Interviewer: The target is a Roadblock/LC7 domain-containing protein from Nitrososphaerota: MNFDELCGKVMNIDSEIRFAGILDKNGQLVSGGYKDGLSSHLLSDESKMSFHYASKAWESRMNLSHRVGKERFSIVEFEKVKQISVPVDAHNILLVSVEPKVEHNKIVTGILSLLNPA

The starting antibody Fv, numbered sequentially along each chain, is: VH: EVQLVESGGGLVQPGGSLRLSCAASGFTLRRQRMNWVRQAPGKGLEWVSYIFFGNVLTYYADSVKGRFTISRDNAKNSLYLQMNSLRAEDTAVYYCARQMYNLNDPNNPSGLAYWGQGTLVTVSS VL: DIVMTQSPLSLPVTPGEPASISCRSSQSLLEKYGKIFLDWYLQKPGQSPQLLIYLVSNRFSGVPDRFSGSGSGTDFTLKISRVEAEDVGVYYCMQGKLPKTFGQGTRLEIK

Predicted starting complex, target first:
């Protein structure tokens, strides 16, 4: 799967998407990033920690897969940011950031359609 | 060490087409936000186009929208600008430019840190 | 589009004296989380442009400390504390929001 193309397509789902990136199992950003001219609430070191935490949370949820099936998506809403994560394969997760007010259903549906085209 | 070399410029009639190339060396183009900027003879700088990672997310100045297409080929480490329906006002030196980007800092500034030498496009009857 | 207006357009300077270039945007450049994507470039005669200042006030690698940038909102300034012969060229400001736009340029010359 071409992650660079995926991140670009994800950005095009909604103009309010601020970040679309692919994390590996160690929380390393291997594709994508912020939309040009935008920035994070977090400092660089905090962004790395946030990616690490997102990857570890996903690993924890994968430990339940034999009981509840594979994760389809997860959403964490903070007061200042909403993060959507979608597993893209066994080793990589897509992380998308938007403003909390942004309706996430359209974005989730769009991402799942990109990953499982008809 | 970091180098960008534009090519493909030349003389073309109005309504014609040209494809500009920008060969990158000293870095891997895949993870870089790239731009085209032009400068008409004796005039100032004009931003033309931007491309994100891959070939999907692209932006254009209104003056070229619908006529120019930016693209990249990561296997050849090269950036392209396809210019169609050329007009006299497109006459300029065309620069490719690499934005500041650090893989370890997702908040990279948008400054155009590295520029090629430029390639001249002349659109004239 | 955000219009960037520079002044003066021509700036003759005596070597060793300070110089100041103004750049004004047609609307605020303040990004939601406090960053302002405003750059300054120098194009020396016969050369490609080179980045001097990014994010209003940060000097790019290798740029002498006699160059400084400041400003907020819509008004930005590039200062050269002591002009040298090698500083001759055309200075451009640029705002980094899409679509990106340059000022019209300020030609700095030694008189």
């Amino acid at each position: 799967m071409n992650f660079d193309e995926l991140c670009g397509k994800v950005m095009n789902i909604d103009s309010e998407i601020r970040f679309a990136g692919i994390l590996d199992k160690n929380g390393q950003l291997v594709s994508g990033g912020y939309k040009d001219g935008l920035s994070s609430h977090l400092l660089s070191d905090e962004s790395k920690m946030s990616f690490h935490y997102a990857s570890k949370a996903w690993e924890s949820r994968m430990n339940l897969s034999h009981r509840v099936g594979k994760e389809r998506f997860s959403i964490v809403e903070f007061e200042k940011v909403k993060q959507i994560s979608v597993p893209v394969d066994a080793h990589n997760i897509l992380l998308v950031s938007v403003e909390p007010k942004v309706e996430h259903n359209k974005i989730v549906t769009g991402i799942l359609s990109l990953l499982n085209p008809a | 060490e970091v180098q960008l070399v534009e090519s493909g410029g030349g003389l073309v009639q109005p309504g014609g087409s040209l494809r500009l190339s920008c060969a990158a060396s000293g870095f891997t183009l895949r993870r870089q936000r790239m731009n085209w900027v032009r400068q008409a003879p004796g005039k100032g700088l004009e931003w033309v186009s931007y491309i994100f990672f891959g070939n999907v997310l692209t932006y254009y100045a209104d003056s070229v929208k619908g006529r120019f297409t930016i693209s990249r080929d990561n296997a050849k480490n090269s950036l392209y600008l396809q210019m169609n329906s050329l007009r006299a006002e497109d006459t300029a030196v065309y620069y490719c430019a690499r934005q500041m980007y650090n893989l370890n800092d997702p908040n990279n500034p948008s400054g155009l840190a590295y520029w090629g030498q430029g390639t001249l496009v002349t659109v004239s009857s | 589009d955000i219009v960037m207006t520079q002044s003066p357009l021509s700036l003759p300077v005596t070597p060793g004296e300070p110089a100041s270039i103004s750049c004004r945007s047609s609307q605020s450049l303040l990004e939601k989380y406090g960053k302002i994507f405003l750059d300054w470039y120098l194009q020396k005669p016969g050369q490609s442009p080179q980045l001097l200042i990014y994010l209003v006030s940060n000097r790019f690698s290798g740029v002498p400390d006699r160059f400084s940038g400041s400003g907020s909102g819509t008004d930005f300034t590039l200062k050269i504390s002591r002009v040298e012969a090698e500083d001759v060229g055309v200075y451009y400001c640029m705002q980094g929001k899409l679509p990106k736009t340059f000022g019209q340029g300020t030609r700095l010359e030694i008189k």

Designer: Every structure and effect on binding here is a computed prediction, presumably a sensible guess, but never a measurement.

Interviewer: With H: and L: marking the antibody's heavy and light chains, and target residues unprefixed, what do H:Tyr59→Leu in CDR-H2 and H:Tyr101→Phe in CDR-H3 do?

Designer: They are predicted to be damaging, so the starting design remains the template, the best so far. The tyrosines graze Lys35 and Gly32 respectively, and neither replacement holds a contact. Such faint contacts explain little.

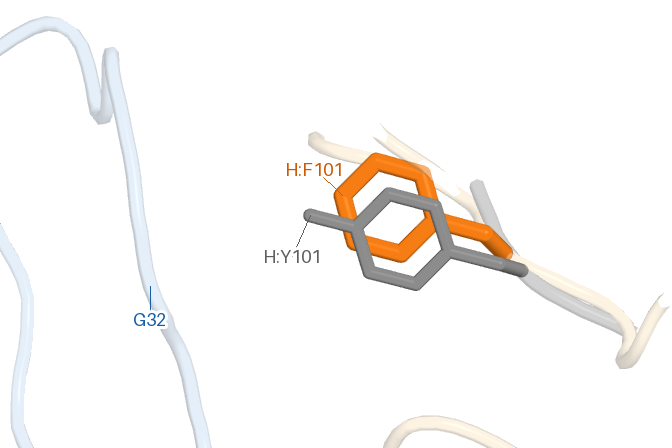
H:Tyr101→Phe near Gly32, with the old side chain gray, the new one orange and target residues blue. Here and below, any dashes link polar atoms that lie close in one sampled model; the discussion ignores those that don't recur across predictions.

Interviewer: What about H:Ser110→Asp in CDR-H3 with L:Tyr33→His in CDR-L1?

Designer: The pair is expected to hurt. Aspartate puts a negative charge beside Asp36, probably repelling it. Histidine still rests on His41, but lacks tyrosine's packing against Arg18 and hydrogen bonds to His41 and Glu99. Either mutation could be responsible.

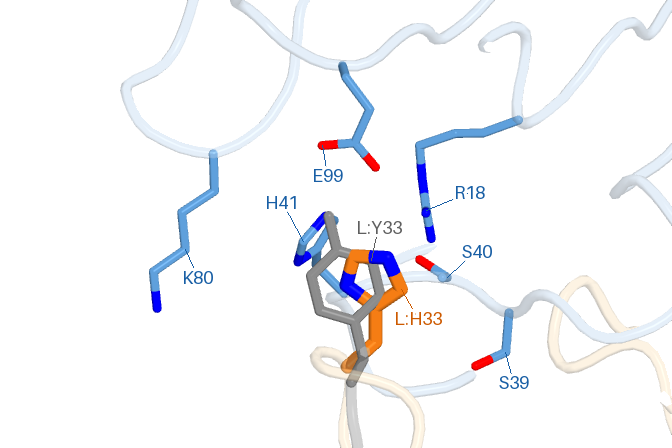
L:Tyr33→His with target residues including Arg18, His41 and Glu99.

Interviewer: How does H:Asn55→Thr in CDR-H2 fare?

Designer: It is predicted to be damaging. Threonine keeps the backbone hydrogen bond to Glu5 and adds contacts there, but H:Phe52 leaves Met11 and Gly32. The branched side chain may shift the loop at its neighbors' expense.

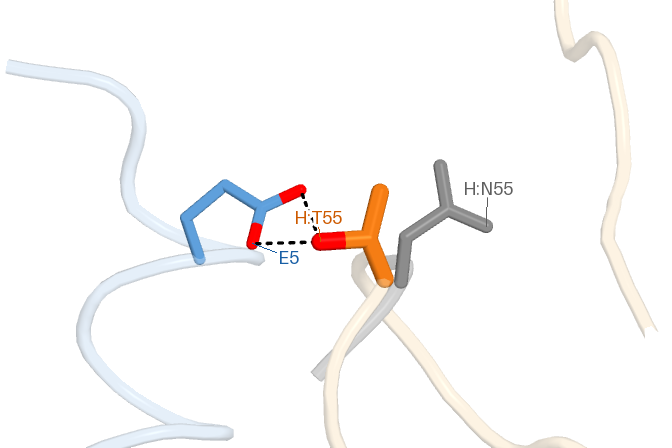
H:Asn55→Thr beside the target's Glu5.

Interviewer: And next door, H:Gly54→Leu?

Designer: That is expected to hurt badly. Glycine sits just within reach of Asp4 and Glu5 on a target helix. With leucine the complex cannot be modelled reliably, so crowding or backbone strain is only a guess.

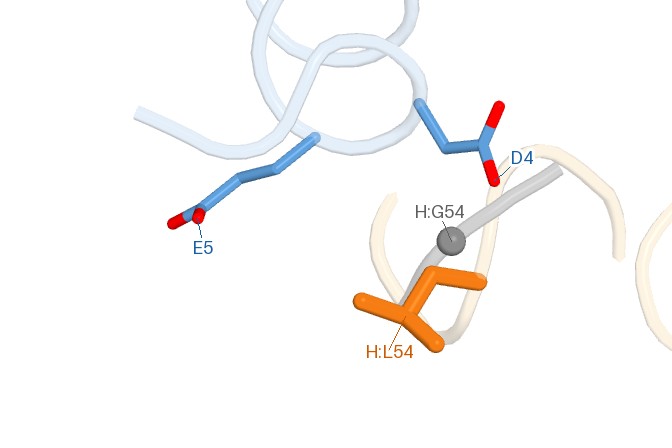
H:Gly54→Leu near the target's Asp4 and Glu5.

Interviewer: What happens with L:Tyr33→Phe?

Designer: It is predicted to be tolerated, with no gain, so the template stays. Removing the hydroxyl costs the hydrogen bonds to His41 and Glu99, but the ring still lies against Arg18 and His41 and adds Ser40 and Lys80. The hydroxyl seems dispensable.

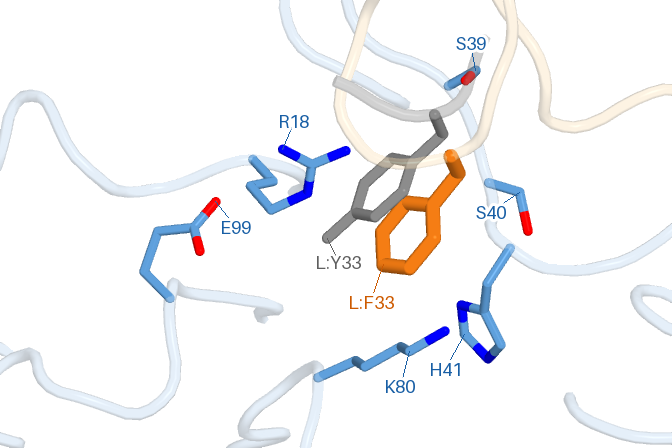
L:Tyr33→Phe among the target's Arg18, Ser40, His41, Lys80 and Glu99.

Interviewer: And H:Arg31→Gln in CDR-H1?

Designer: No real change is expected, and it isn't kept. Arginine's hydrogen bond to the Val30 backbone disappears and glutamine offers no substitute, which suggests that bond contributes little.

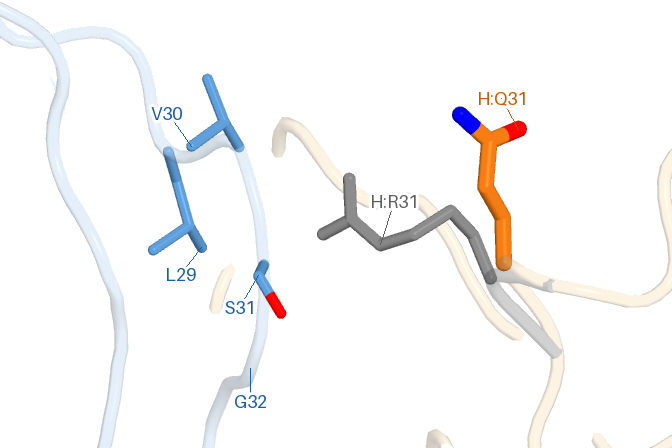
H:Arg31→Gln beside the target stretch from Leu29 to Gly32.

Interviewer: What does L:Tyr33→His do alone?

Designer: It is predicted to be tolerated, without displacing the template. Histidine packs against and hydrogen-bonds to both Arg18 and His41, so several aromatic rings apparently serve. That points to H:Ser110→Asp, or the combination, as the earlier problem.

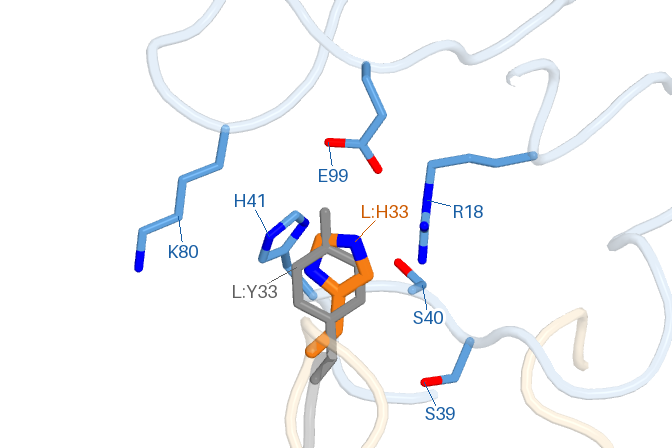
L:Tyr33→His near the target's Arg18, His41, Lys80 and Glu99.

Interviewer: The next round combines H:Arg30→Asn in CDR-H1, H:Tyr50→Gln in CDR-H2 and L:Lys35→Arg in CDR-L1. What follows?

Designer: Together they are expected to hurt. H:Arg30's salt bridge to Asp4 becomes a hydrogen bond, and its link to the Val30 backbone goes. The other two positions keep their partners, Asp36 and Ser39. Although H:Arg31 takes over the salt bridge, H:Phe52 loses Met11 and Gly32, so the cost may be spread out.

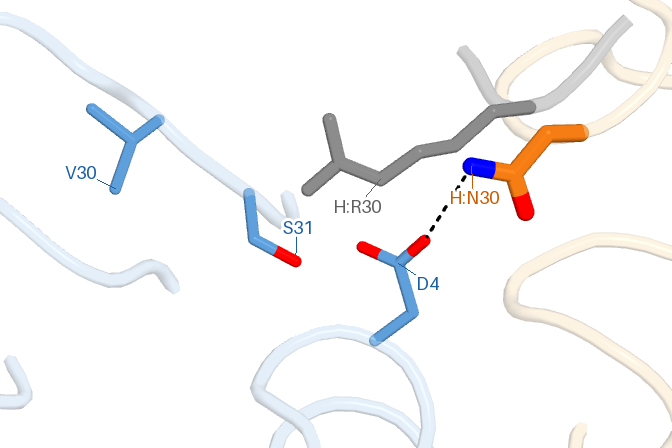
H:Arg30→Asn with the target's Asp4, Val30 and Ser31.

Interviewer: How about H:Arg33→Tyr in CDR-H1 with H:Val56→Lys in CDR-H2?

Designer: This is predicted to be severely damaging. Tyrosine preserves the hydrogen bond to the Tyr34 backbone, and lysine keeps valine's contacts with Gly8 and Lys9, though not Glu5. Farther away, H:Pro106 comes off Tyr34 and Ser47. Removing positive charge near Asp36, or adding it beside Lys9, may be to blame.

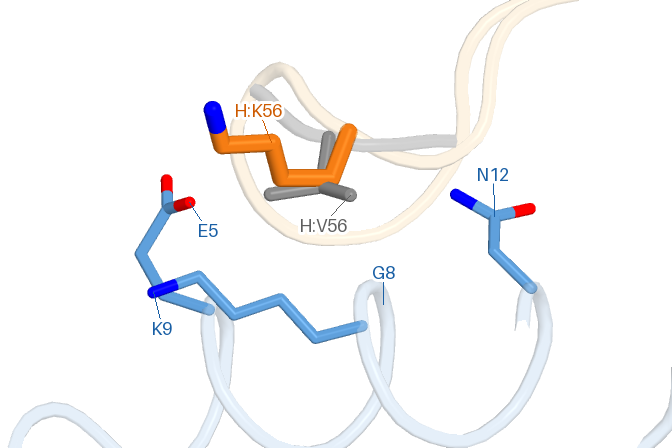
H:Val56→Lys with the target's Glu5, Gly8, Lys9 and Asn12.

Interviewer: And H:Arg30→Val with H:Gly54→Arg?

Designer: They are expected to hurt greatly. Valine gives up the contacts with Asp4 and Val30, while the new arginine hydrogen-bonds to Asn2 and nearby H:Phe52 and H:Asn55 lose contacts. As with leucine, the loop may not accommodate a large side chain replacing glycine, though this round cannot separate the causes.

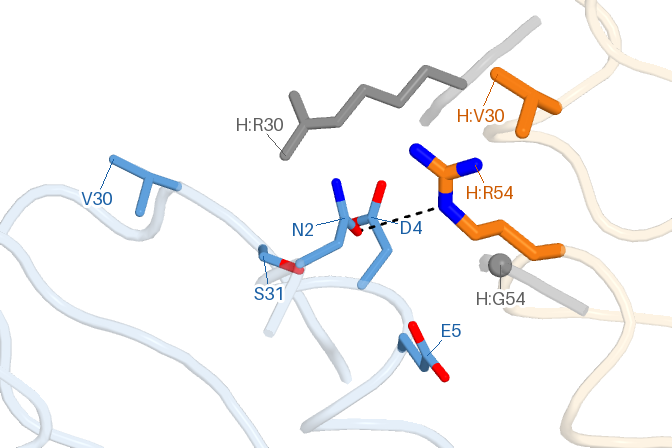
H:Arg30→Val and H:Gly54→Arg near the target's Asn2, Asp4, Glu5 and Val30.

Interviewer: What of H:Phe52→Asn in CDR-H2?

Designer: The swap is predicted to be damaging. Phenylalanine covers Met11 and Gly32, whereas asparagine hydrogen-bonds to the Tyr34 backbone. A small polar group is probably a poor substitute for a ring on this nonpolar patch.

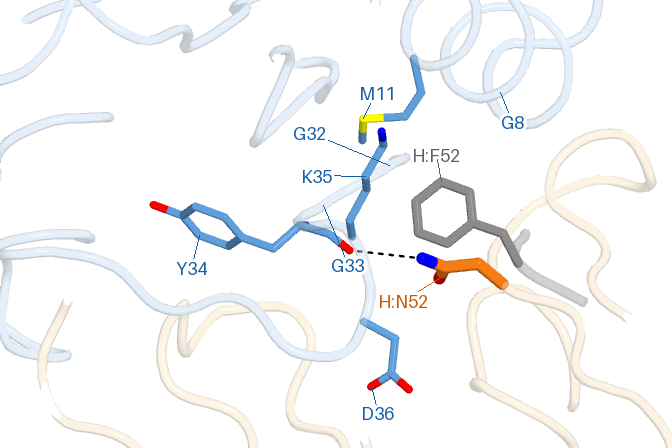
H:Phe52→Asn with the target's Gly8, Met11, Gly32 and Tyr34.

Interviewer: What comes of H:Leu57→Asn in CDR-H2 with H:Gln99→Gly in CDR-H3?

Designer: They are predicted to be advantageous, and both enter the template. Asparagine retains leucine's contact with Met11, adds Gly8 and hydrogen-bonds to Asn12, plausibly suiting this partly polar helix face. Glycine forfeits glutamine's hydrogen bond to Asp36, but H:Arg33 gains a salt bridge there. Neither mutation can be credited alone.

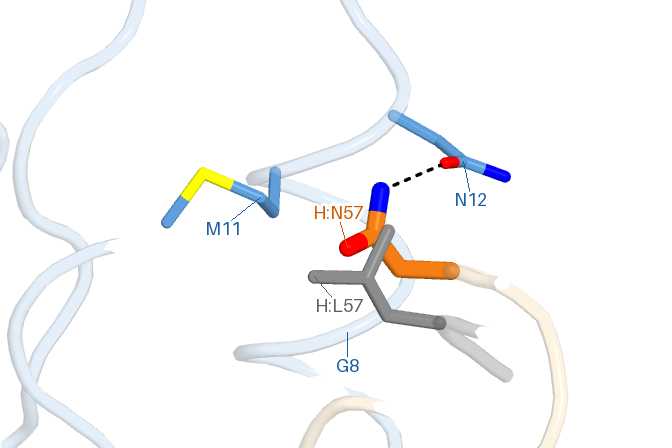
H:Leu57→Asn beside the target's Gly8, Met11 and Asn12.

Interviewer: On that template, what does H:Pro109→Thr in CDR-H3 do?

Designer: It is expected neither to help nor to hurt, so proline stays. Proline has no lasting contact, while threonine meets Tyr34 and hydrogen-bonds to the Leu38 backbone. The contacts don't explain why nothing is gained.

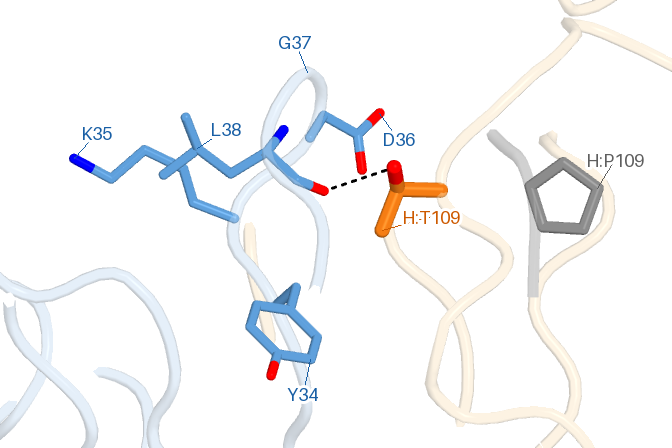
H:Pro109→Thr along the target loop from Tyr34 to Leu38.

Interviewer: And H:Asn57→Ile and H:Tyr101→Gly, with L:Glu31→Asp in CDR-L1?

Designer: That set is predicted to be very damaging. Isoleucine keeps the packing but cannot hydrogen-bond to Asn12, and glycine loses the bond that tyrosine makes to the Gly32 backbone in this template. Aspartate, perhaps too short, drops glutamate's salt bridge to Arg18 and its contacts with Leu38 and Ser39. Any of these could matter.

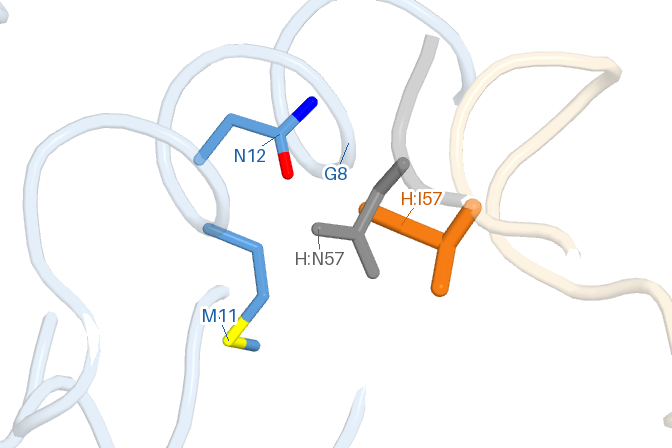
H:Asn57→Ile beside the target's Gly8, Met11 and Asn12.

Interviewer: How does L:Lys97→Arg in CDR-L3 fare?

Designer: It is expected to help and joins the template. Lysine only brushes Gly37, while arginine settles against it. Its flat guanidinium group may fit well over the exposed backbone of a glycine.

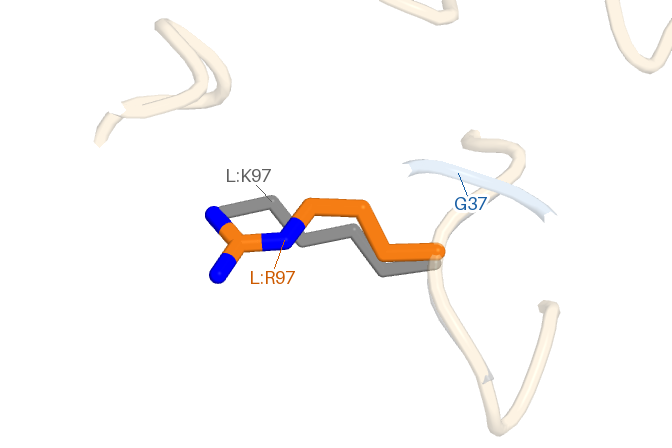
L:Lys97→Arg next to the target's Gly37.

Interviewer: What about H:Thr28→Ser in CDR-H1, H:Pro109→Thr again, and L:Gly96→Phe in CDR-L3?

Designer: The combination is predicted to be advantageous, and all three are carried forward. Neither residue at H:28 engages the target, and H:Thr109 only skims the loop from Tyr34 to Leu38. Phenylalanine presses against Asp36, which glycine hardly reaches. Filling that space is a plausible cause, but no variant isolates it.

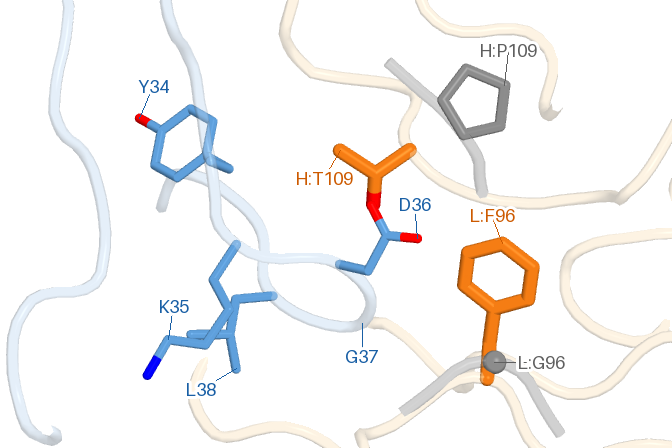
H:Pro109→Thr and L:Gly96→Phe along the target loop from Tyr34 to Leu38.

Interviewer: And H:Arg30→Tyr, H:Tyr59→Arg and H:Tyr101→Phe together?

Designer: They are expected to hurt considerably. H:Tyr30 touches Asp4 and hydrogen-bonds to Asn2 but cannot form the salt bridge. H:Arg59 trades a faint contact with Lys35 for a hydrogen bond to Asn12, and H:Phe101 loses the bond to the Gly32 backbone. The lost polar contacts presumably outweigh the new ones.

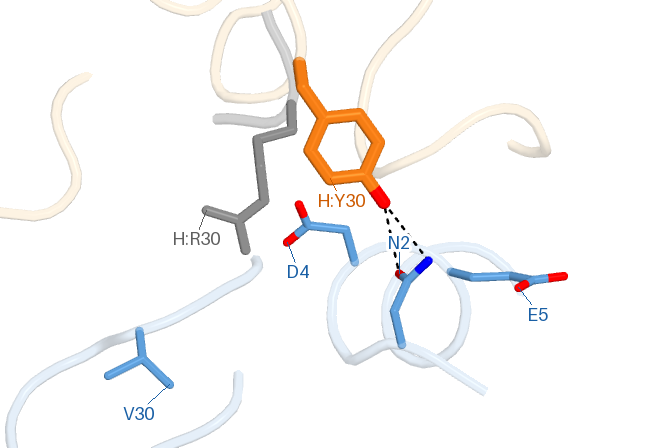
H:Arg30→Tyr near the target's Asn2, Asp4, Glu5 and Val30.

Interviewer: Which design comes out best overall?

Designer: The template carrying H:Thr28→Ser, H:Leu57→Asn, H:Gln99→Gly, H:Pro109→Thr, L:Gly96→Phe and L:Lys97→Arg, a set predicted to be highly advantageous over the start: VH: EVQLVESGGGLVQPGGSLRLSCAASGFSLRRQRMNWVRQAPGKGLEWVSYIFFGNVNTYYADSVKGRFTISRDNAKNSLYLQMNSLRAEDTAVYYCARGMYNLNDPNNTSGLAYWGQGTLVTVSS VL: DIVMTQSPLSLPVTPGEPASISCRSSQSLLEKYGKIFLDWYLQKPGQSPQLLIYLVSNRFSGVPDRFSGSGSGTDFTLKISRVEAEDVGVYYCMQFRLPKTFGQGTRLEIK

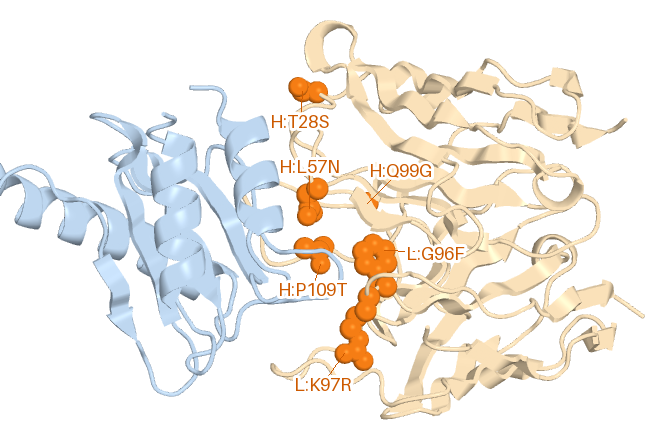
The whole final complex, with the target pale blue, the binder pale orange and side chains that differ from the start as orange spheres.

Interviewer: So what does this target want from a binder?

Designer: The predictions favor surrounding the Asp36 and Gly37 loop with positive charge and broad side chains: H:Arg33 and L:Lys100 form salt bridges, while H:Tyr50, L:Phe96 and L:Arg97 supply packing. Along the helix from Asp4 to Asn12, they favor arginine at H:30 for Asp4, an aromatic ring at H:52 over Met11, and a polar residue at H:57 for Asn12. H:Tyr101's hydrogen bond to Gly32 and L:Glu31's reach to Arg18 also look worth keeping, although these positions, like H:30, H:33, H:57 and L:96, change only alongside others.

There is more freedom at L:33, where tyrosine, phenylalanine and histidine all serve, and at H:31. The predictions disfavor bulk at H:54, threonine at H:55, a small polar replacement for H:Phe52 and, probably, negative charge beside Asp36. An added hydrogen bond is no assurance of stronger predicted binding, especially when neighboring packing is lost.